# Nanobody interface with a Micromonosporaceae acyl carrier protein

The starting design was a nanobody (VHH) modelled against an acyl carrier protein from Micromonosporaceae. All structures and binding outcomes here came from computation, and none was measured.

Target sequence: MSQLTIADLAELLRSTTGSGERVTDYGAFAQTEFAELGYDSLALLEAASRLQREHGVTLSDLEISELHTPGELLALVQSRTVGAA

Starting design: QVQLVESGGGSVQAGGSLRLSCAASGQFSPSASFGWFRQAPGKEREGVAALLVRFNIKYYADSVKGRFTVSLDNAKNTVYLQMNSLKPEDTALYYCAAVNKSPYDYLEPSSYDYWGQGTQVTVSA

Predicted starting complex, target first:
């Protein structure tokens, strides 16, 4: 697998906050705003830090501030992940 | 509430170029995504290119990378697909699609709610 999936991001976010709630509908998850999912700006900053450490993906402060949904985060991550062809 | 109308299809010889337009009407959220899809006779509809508006992030199928470019003109509310170095295997009915939210697979047809009627592209050898 050369790219992160929505499932990978769901687990990364869940583990960052320590929430026990897991995603059962990735379509709904991807389209729901982070605030409605219970993720605040601290959680997003921690997730961004893990993405940098574990996957080499760097998000700017502006991009983090403009993120609204996991689907948008997925797109940013995938656009910056150097995939093995 | 969203209507999509494609135009710009036609016949061209291999190596040629075409630009498809998709005029969109209605209200789109800042999280909107647009996609271009194609279907050749006897094949399944496949994703060609997609655009997430908020971050201007573009996806391309491997078969078209480096040859096709998706773009948005916000003033005209129009999505374009610039197709260069066309090959006979690019022959298909091309569809514009949109969704007012962020999907998790931007090239998957089931991620999109609104569809145009399609425009034919034919590339002769």
């Amino acid at each position: 697998m050369s790219q992160l999936t929505i499932a990978d991001l769901a687990e990364l976010l869940r583990s960052t906050t320590g929430s026990g709630e897991r995603v059962t509908d990735y379509g709904a998850f991807a389209q729901t705003e982070f605030a409605e999912l219970g993720y605040d700006s601290l959680a997003l900053l921690e997730a961004a830090s893990r993405l940098q450490r574990e996957h080499g993906v760097t998000l700017s402060d502006l991009e983090i501030s403009e993120l609204h949904t996991p689907g948008e985060l997925l797109a940013l991550v995938q656009s910056r992940t150097v995939g093995a062809a | 509430q969203v209507q999509l109308v494609e135009s710009g299809g036609g016949s061209v010889q291999a190596g040629g170029s075409l630009r498809l337009s998709c005029a969109a009407s209605g209200q789109f959220s800042p999280s909107a995504s647009f996609g271009w899809f194609r279907q050749a006779p006897g094949k399944e509809r496949e994703g060609v290119a997609a655009l997430l508006v908020r971050f201007n992030i573009k996806y391309y199928a491997d078969s078209v990378k480096g040859r096709f470019t998706v773009s948005l003109d916000n003033a005209k509310n129009t999505v374009y697909l610039q197709m260069n170095s066309l090959k006979p295997e690019d022959t298909a009915l091309y569809y514009c699609a949109a969704v007012n939210k962020s999907p998790y697979d931007y090239l998957e047809p089931s991620s999109y709610d609104y569809w145009g009627q399609g425009t034919q592209v034919t590339v002769s050898a």

Residues are numbered sequentially along each chain, not by an antibody scheme, and every swap was in the binder.

The binder's CDR2 lay along the target's C-terminal helix and the stretch before it. Its R54 formed a salt bridge with target E72, which also touched binder L52 and took a hydrogen bond from S31 in CDR1. Binder F55 sat among target E63, E66, L67, E72 and L76, while binder I57 and Y59 covered the helix from A75 to S79. In CDR3, Y104 rested on target I6, Y26, G27 and A30, with binder K101, S102 and Y106 making further contacts nearby.

## CDR2 and the patches around target E72 and Y26

Given L52->S, K101->T and Y104->L, the variant was expected to fall far short of the starting design in binding the target. L52 had leaned on target E72, K101 on target Q31, and Y104 on the patch around target Y26. The variant could not be placed reliably, so its contacts were unknown. Leucine may have covered that patch less well than a broad ring, though any of the swaps could have contributed.

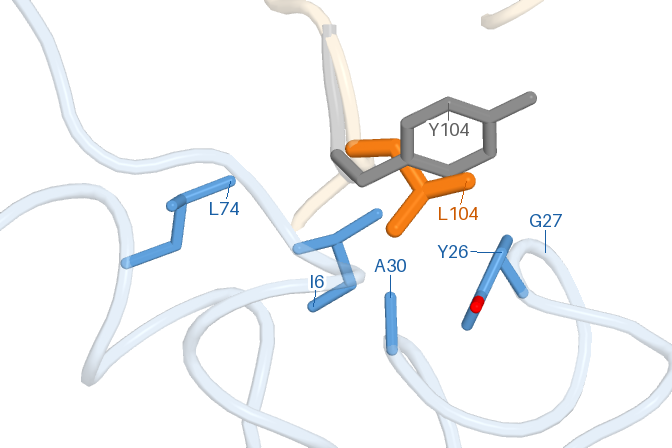
Y104->L overlaid on the starting pose near target I6, Y26, G27 and A30, with the old side chain gray, the new one orange and target residues blue. Each close-up shows one of several predicted models, with close polar atoms joined by dashes; only those that persist from model to model count as bonds in the text.

The variant with S31->G, L52->N and R54->L was predicted to be strongly affinity-lowering. All three original residues had met target E72, and no dependable pose emerged without them. Glycine has no hydroxyl and leucine no charge, so the acid probably lost both its hydrogen bond and its salt bridge. The starting design was retained.

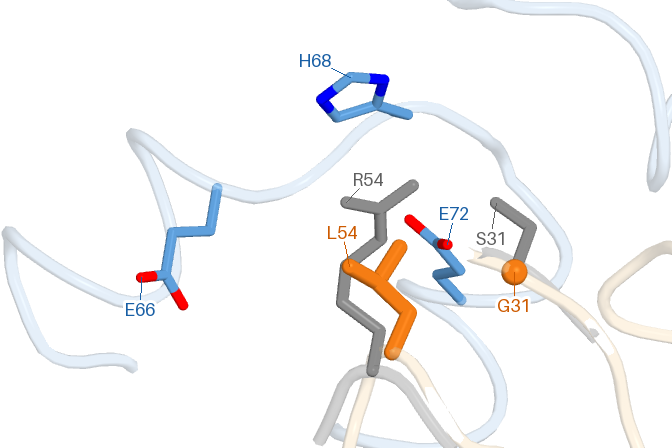
R54->L and S31->G overlaid on the starting pose beside target E66, H68 and E72.

With R54->K and E108->A, the modelled complex seemed more tightly bound. Lysine kept the salt bridge to target E72 and traded arginine's packing against target H68 for a hydrogen bond to the backbone of target E66. Binder position 108 made no lasting contact either way, although removing a negative charge might suit this acidic target. The effects of the two swaps could not be separated, and both were carried forward in the best design so far.

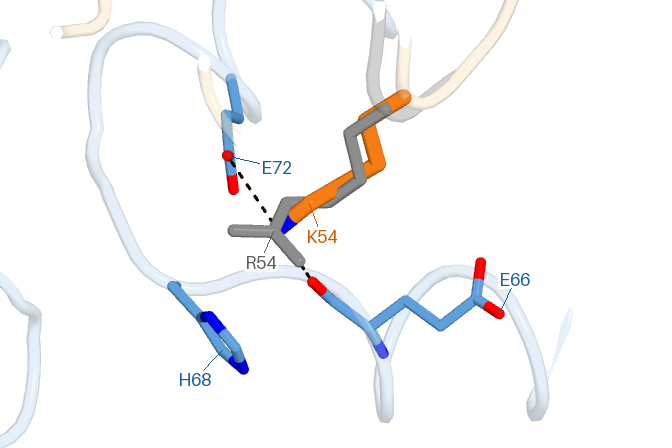
R54->K beside target E66, H68 and E72.

## Binder F55 and its neighbours

Per the model, F55->L with Y104->T probably impaired recognition of the target severely compared with the best design so far. F55 had lain against target E63, E66, L67 and L76, and Y104 against the patch around target Y26. Shrinking both rings plausibly removed packing from two separate parts of the site, but there was no trustworthy pose to confirm it.

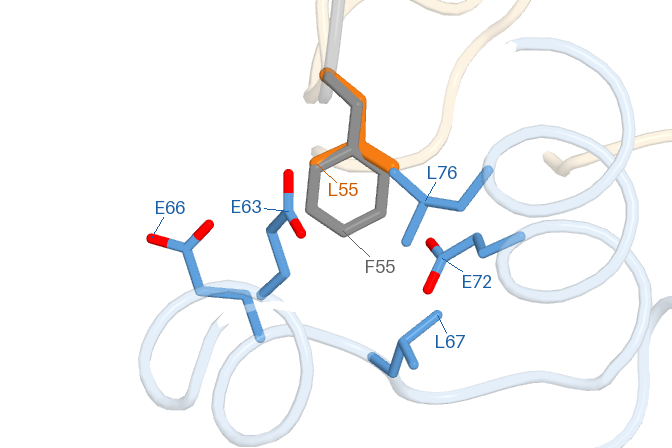
F55->L overlaid on the earlier pose among target E63, E66, L67 and L76.

Relative to the best design so far, F55->Y, I57->S and Y59->F made the nanobody a much poorer predicted binder. I57 had covered target A75, L76 and S79, and Y59 had hydrogen-bonded to target Q78. The new binding geometry was uncertain. On chemical grounds, serine offered less nonpolar surface, F59 lacked the hydroxyl for that bond, and Y55 added a polar group that may have fitted poorly near the target's leucines.

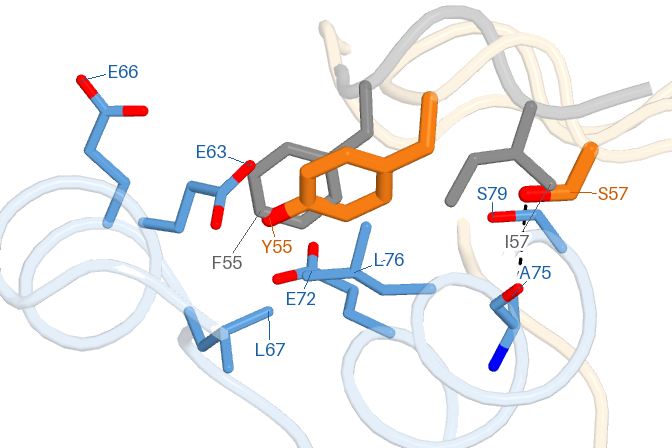
F55->Y and I57->S with target L67, A75, L76 and S79.

Carrying P30->S, V53->T and K54->R, the binder was predicted to bind far worse than the best design so far. Arginine kept the salt bridge to target E72 but hydrogen-bonded to target H68 in place of the E66 backbone. Binder S30 newly grazed target H68 and E72, and position 53 still had no stable contact. These small shifts did not explain so large a drop. Losing proline may have loosened CDR1, so arginine alone could not be blamed.

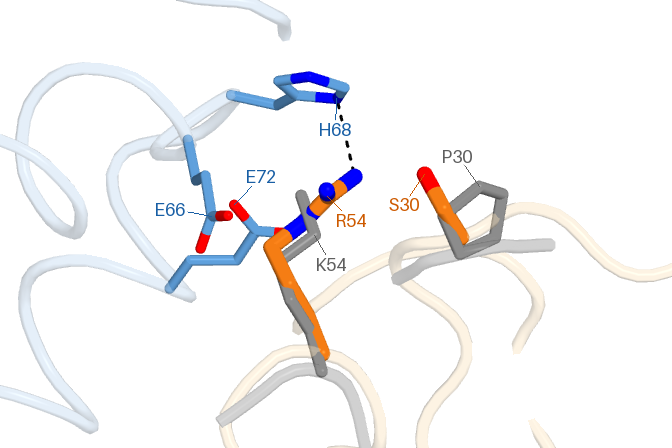
K54->R and P30->S near target E66, H68 and E72.

Given S31->P, K54->Y and F55->V, the variant was expected to bind much more weakly than the best design so far. It settled into no reliable pose. Proline could not replace the serine's hydrogen bond to target E72, nor tyrosine the lysine's salt bridge, and valine was probably too short to span target L67 and L76. The design with K54 and A108 remained the base.

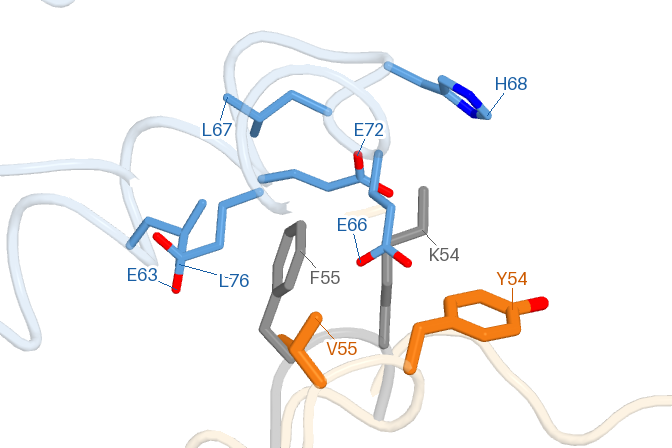
F55->V and K54->Y overlaid on the earlier pose near target E66, L67, E72 and L76.

## CDR3 beside target Q31 and G71

The variant with V99->L, K101->G and S102->A was computed to be affinity-enhancing. L99 reached target Q31, whereas valine had made no lasting contact, and G101 only brushed the glutamine that lysine had rested against. A102 gave up serine's hydrogen bonds to target T69 and the A30 backbone, and sat against target G71 and E72.

Elsewhere, binder F55 lost contact with target E63, Y59 stopped packing against target Q78, and Y106 lost its hydrogen bond to the target G71 backbone. A better nonpolar fit in CDR3 may have outweighed these losses, though no single swap could be credited. All three joined the best design so far.

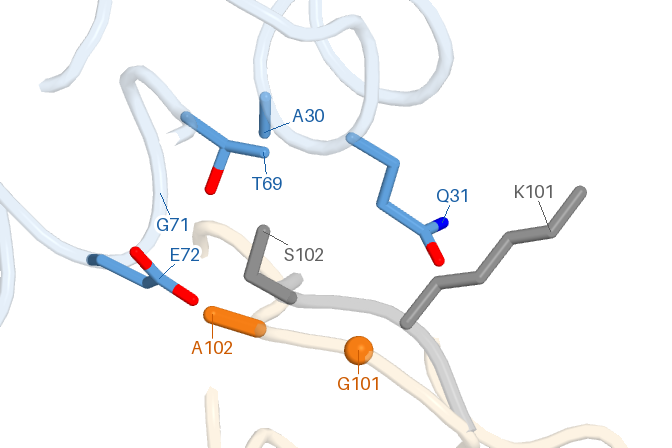
S102->A and K101->G with target A30, Q31, T69, G71 and E72.

## The rings along the target's C-terminal helix

With L52->N, F55->W and Y104->E, the modelled complex seemed far more loosely bound than the updated design. W55 stayed on target L67 and L76 and hydrogen-bonded to the target E72 backbone, but left E66. N52 kept only a faint contact with target A75. E104 still met target I6 and Y26 but lost G27 and A30, and placing a charge on this largely nonpolar patch was a likely cost.

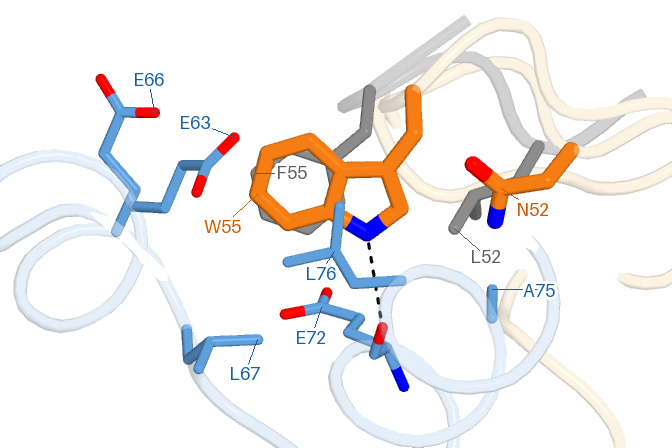
F55->W and L52->N near target E66, L67, E72, A75 and L76.

Per the model, F55->Q with Y59->D probably did great harm to recognition of the target. F55 had covered target E66, L67 and L76, and Y59 had hydrogen-bonded to target Q78. Their replacements could not be located with confidence. Glutamine was presumably a poor partner for the leucines, while aspartate was shorter than tyrosine and brought negative charge toward an acidic protein.

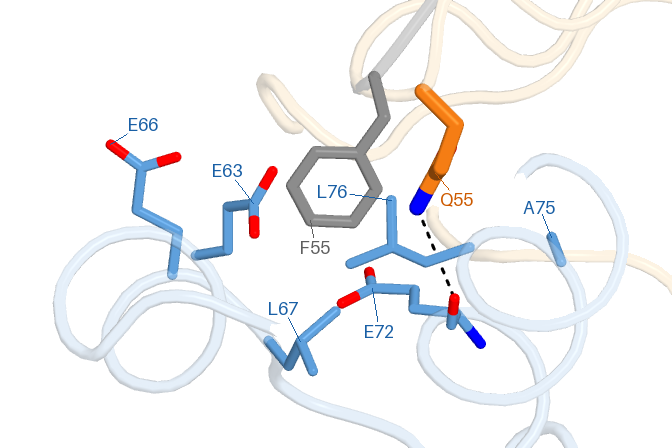
F55->Q among target E66, L67, E72 and L76.

Relative to the best design so far, L52->V and Y59->R gave a much poorer binder in the prediction. Locally the contacts looked reasonable: V52 rested on target A75, and R59 kept a hydrogen bond to target Q78 while adding one to Q3. The binder's A102 backbone also bonded to target Q31. However, binder F55 lost target E66 and binder Y104 lost target A30, suggesting that extra hydrogen bonds did not compensate for less well seated rings.

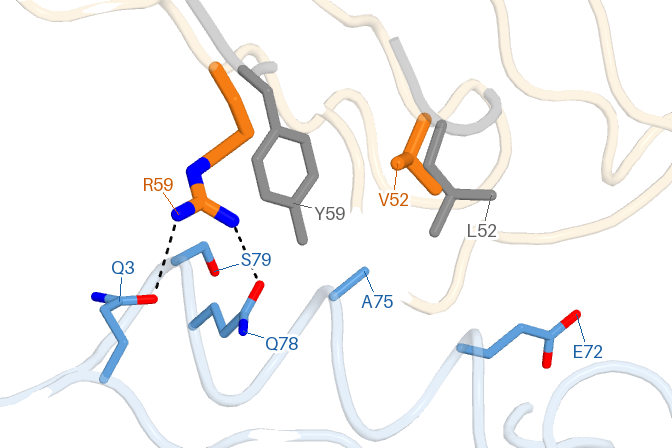
Y59->R and L52->V with target Q3, E72, A75 and Q78.

Carrying S31->L, F55->Y and L99->Y, the binder was expected to bind far worse than the best design so far. No convincing pose was found. L31 could not hydrogen-bond to target E72 as serine had, and the larger side chains at binder positions 55 and 99 may have crowded the surfaces at target L67 and Q31, respectively.

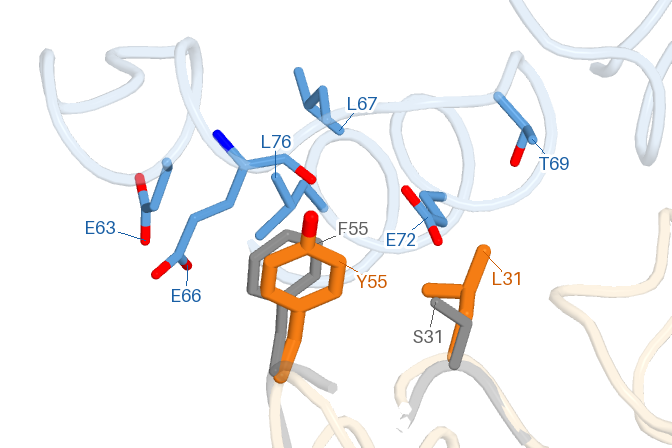
F55->Y and S31->L overlaid on the earlier pose near target L67, T69, E72 and L76.

Given P30->S, L52->F and Y106->P, the variant was predicted to trail the best design so far by a wide margin. F52 pressed on target E72 and A75, which leucine had only skimmed, and S30 made no stable contact. P106 lost tyrosine's packing on target A75 and scarcely reached Q78. Although the binder's A102 backbone gained a bond to target Q31, binder F55, Y59 and L99 lost their respective contacts with target E66, Q78 and Q31. Proline may have reshaped CDR3, or the bulkier F52 may have shifted the binder.

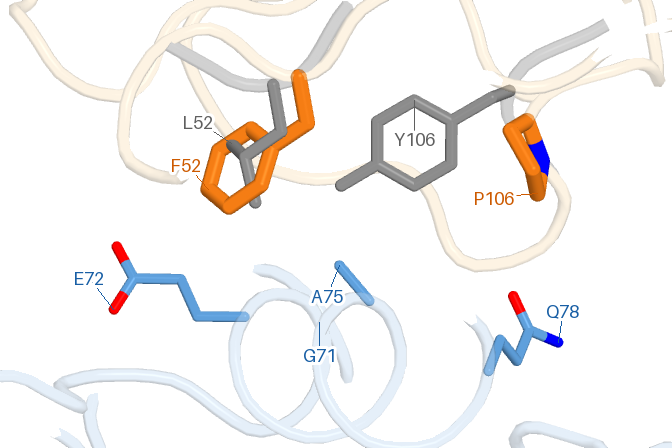
L52->F and Y106->P beside target G71, E72, A75 and Q78.

## The CDR2 tip at target E66 and E72

The variant with K54->G and F55->L was computed to lower affinity sharply. In the best design so far, K54 paired with target E72 and hydrogen-bonded to target H68 and the E66 backbone. Glycine removed that side chain entirely, while leucine reduced the neighbouring nonpolar surface. The pose was unresolved, plausibly because the loop tip had little left to hold it.

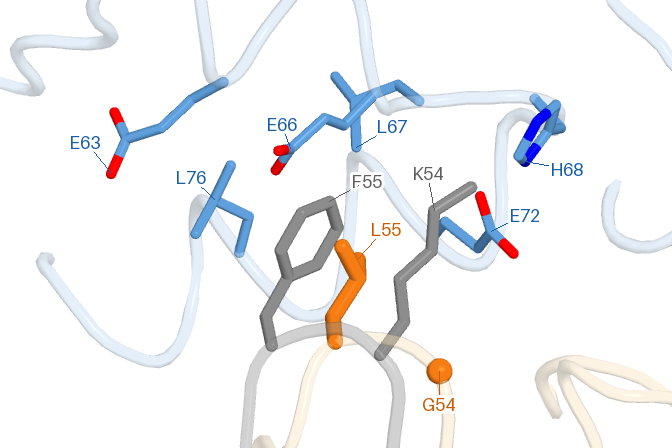
F55->L and K54->G overlaid on the earlier pose near target E66, L67, H68, E72 and L76.

With K54->Y and Y59->Q, the predicted complex seemed much more loosely bound. The binder could not be positioned reliably even though it retained F55. Tyrosine could not reproduce lysine's charge pairing with target E72, and glutamine may have been too short to preserve the hydrogen bond to target Q78.

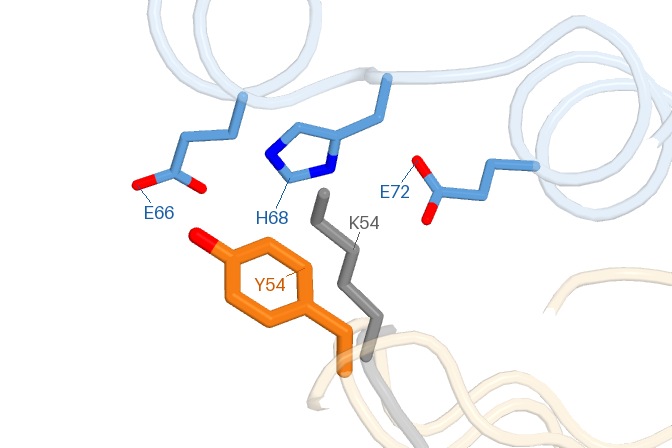
K54->Y beside target E66, H68 and E72.

Per the model, F55->L with Y106->N probably weakened recognition of the target greatly. L55 touched target E72 instead of E66, L67 and L76, and N106 exchanged packing on target A75 for a hydrogen bond to Q78. Binder Y59 gained a bond to the target A75 backbone, but binder K54 and Y104 lost packing on target E66 and A30, respectively. New polar contacts again appeared not to replace aromatic packing, and neither swap was kept.

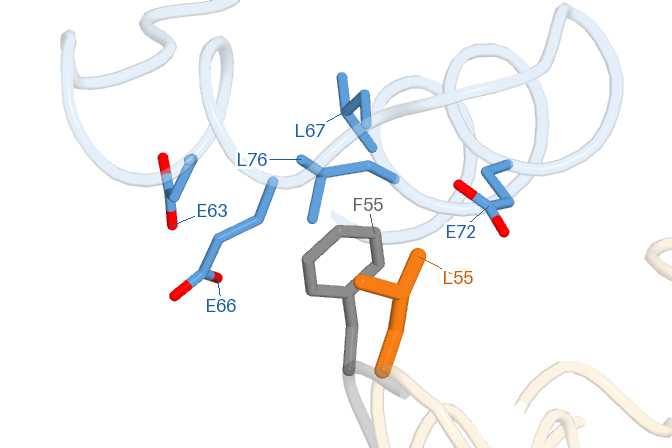
F55->L among target E66, L67, E72 and L76.

## The whole interface

The best design overall carried R54->K, V99->L, K101->G, S102->A and E108->A. It was predicted to bind far better than the starting design, with moderate confidence in the modelled interface.

Final design: QVQLVESGGGSVQAGGSLRLSCAASGQFSPSASFGWFRQAPGKEREGVAALLVKFNIKYYADSVKGRFTVSLDNAKNTVYLQMNSLKPEDTALYYCAALNGAPYDYLAPSSYDYWGQGTQVTVSA

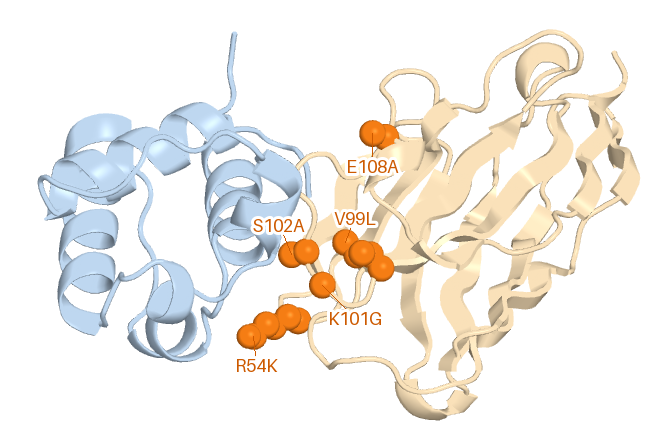
The final complex, with the target pale blue, the binder pale orange and side chains that differ from the start shown as orange spheres.

Because swaps always came in groups, the preferences at single positions were inferences. The predictions favored a binder that met target E72 with a positive side chain at position 54, lysine in the best design, and a small hydrogen-bond donor at 31. They favored phenylalanine at binder position 55 over target L67 and L76, tyrosine at 104 on the patch around target Y26, and binder I57, Y59 and Y106 along the C-terminal helix. In CDR3, they favored leucine at 99 against target Q31, combined with small residues at 101 and 102.

The predictions went against variants that removed the charge at binder position 54, replaced L52, or altered the rings at 55, 59, 104 and 106, even where another aromatic was substituted. Above all, they favored preserving the salt bridge and broad ring packing over trading either for extra hydrogen bonds.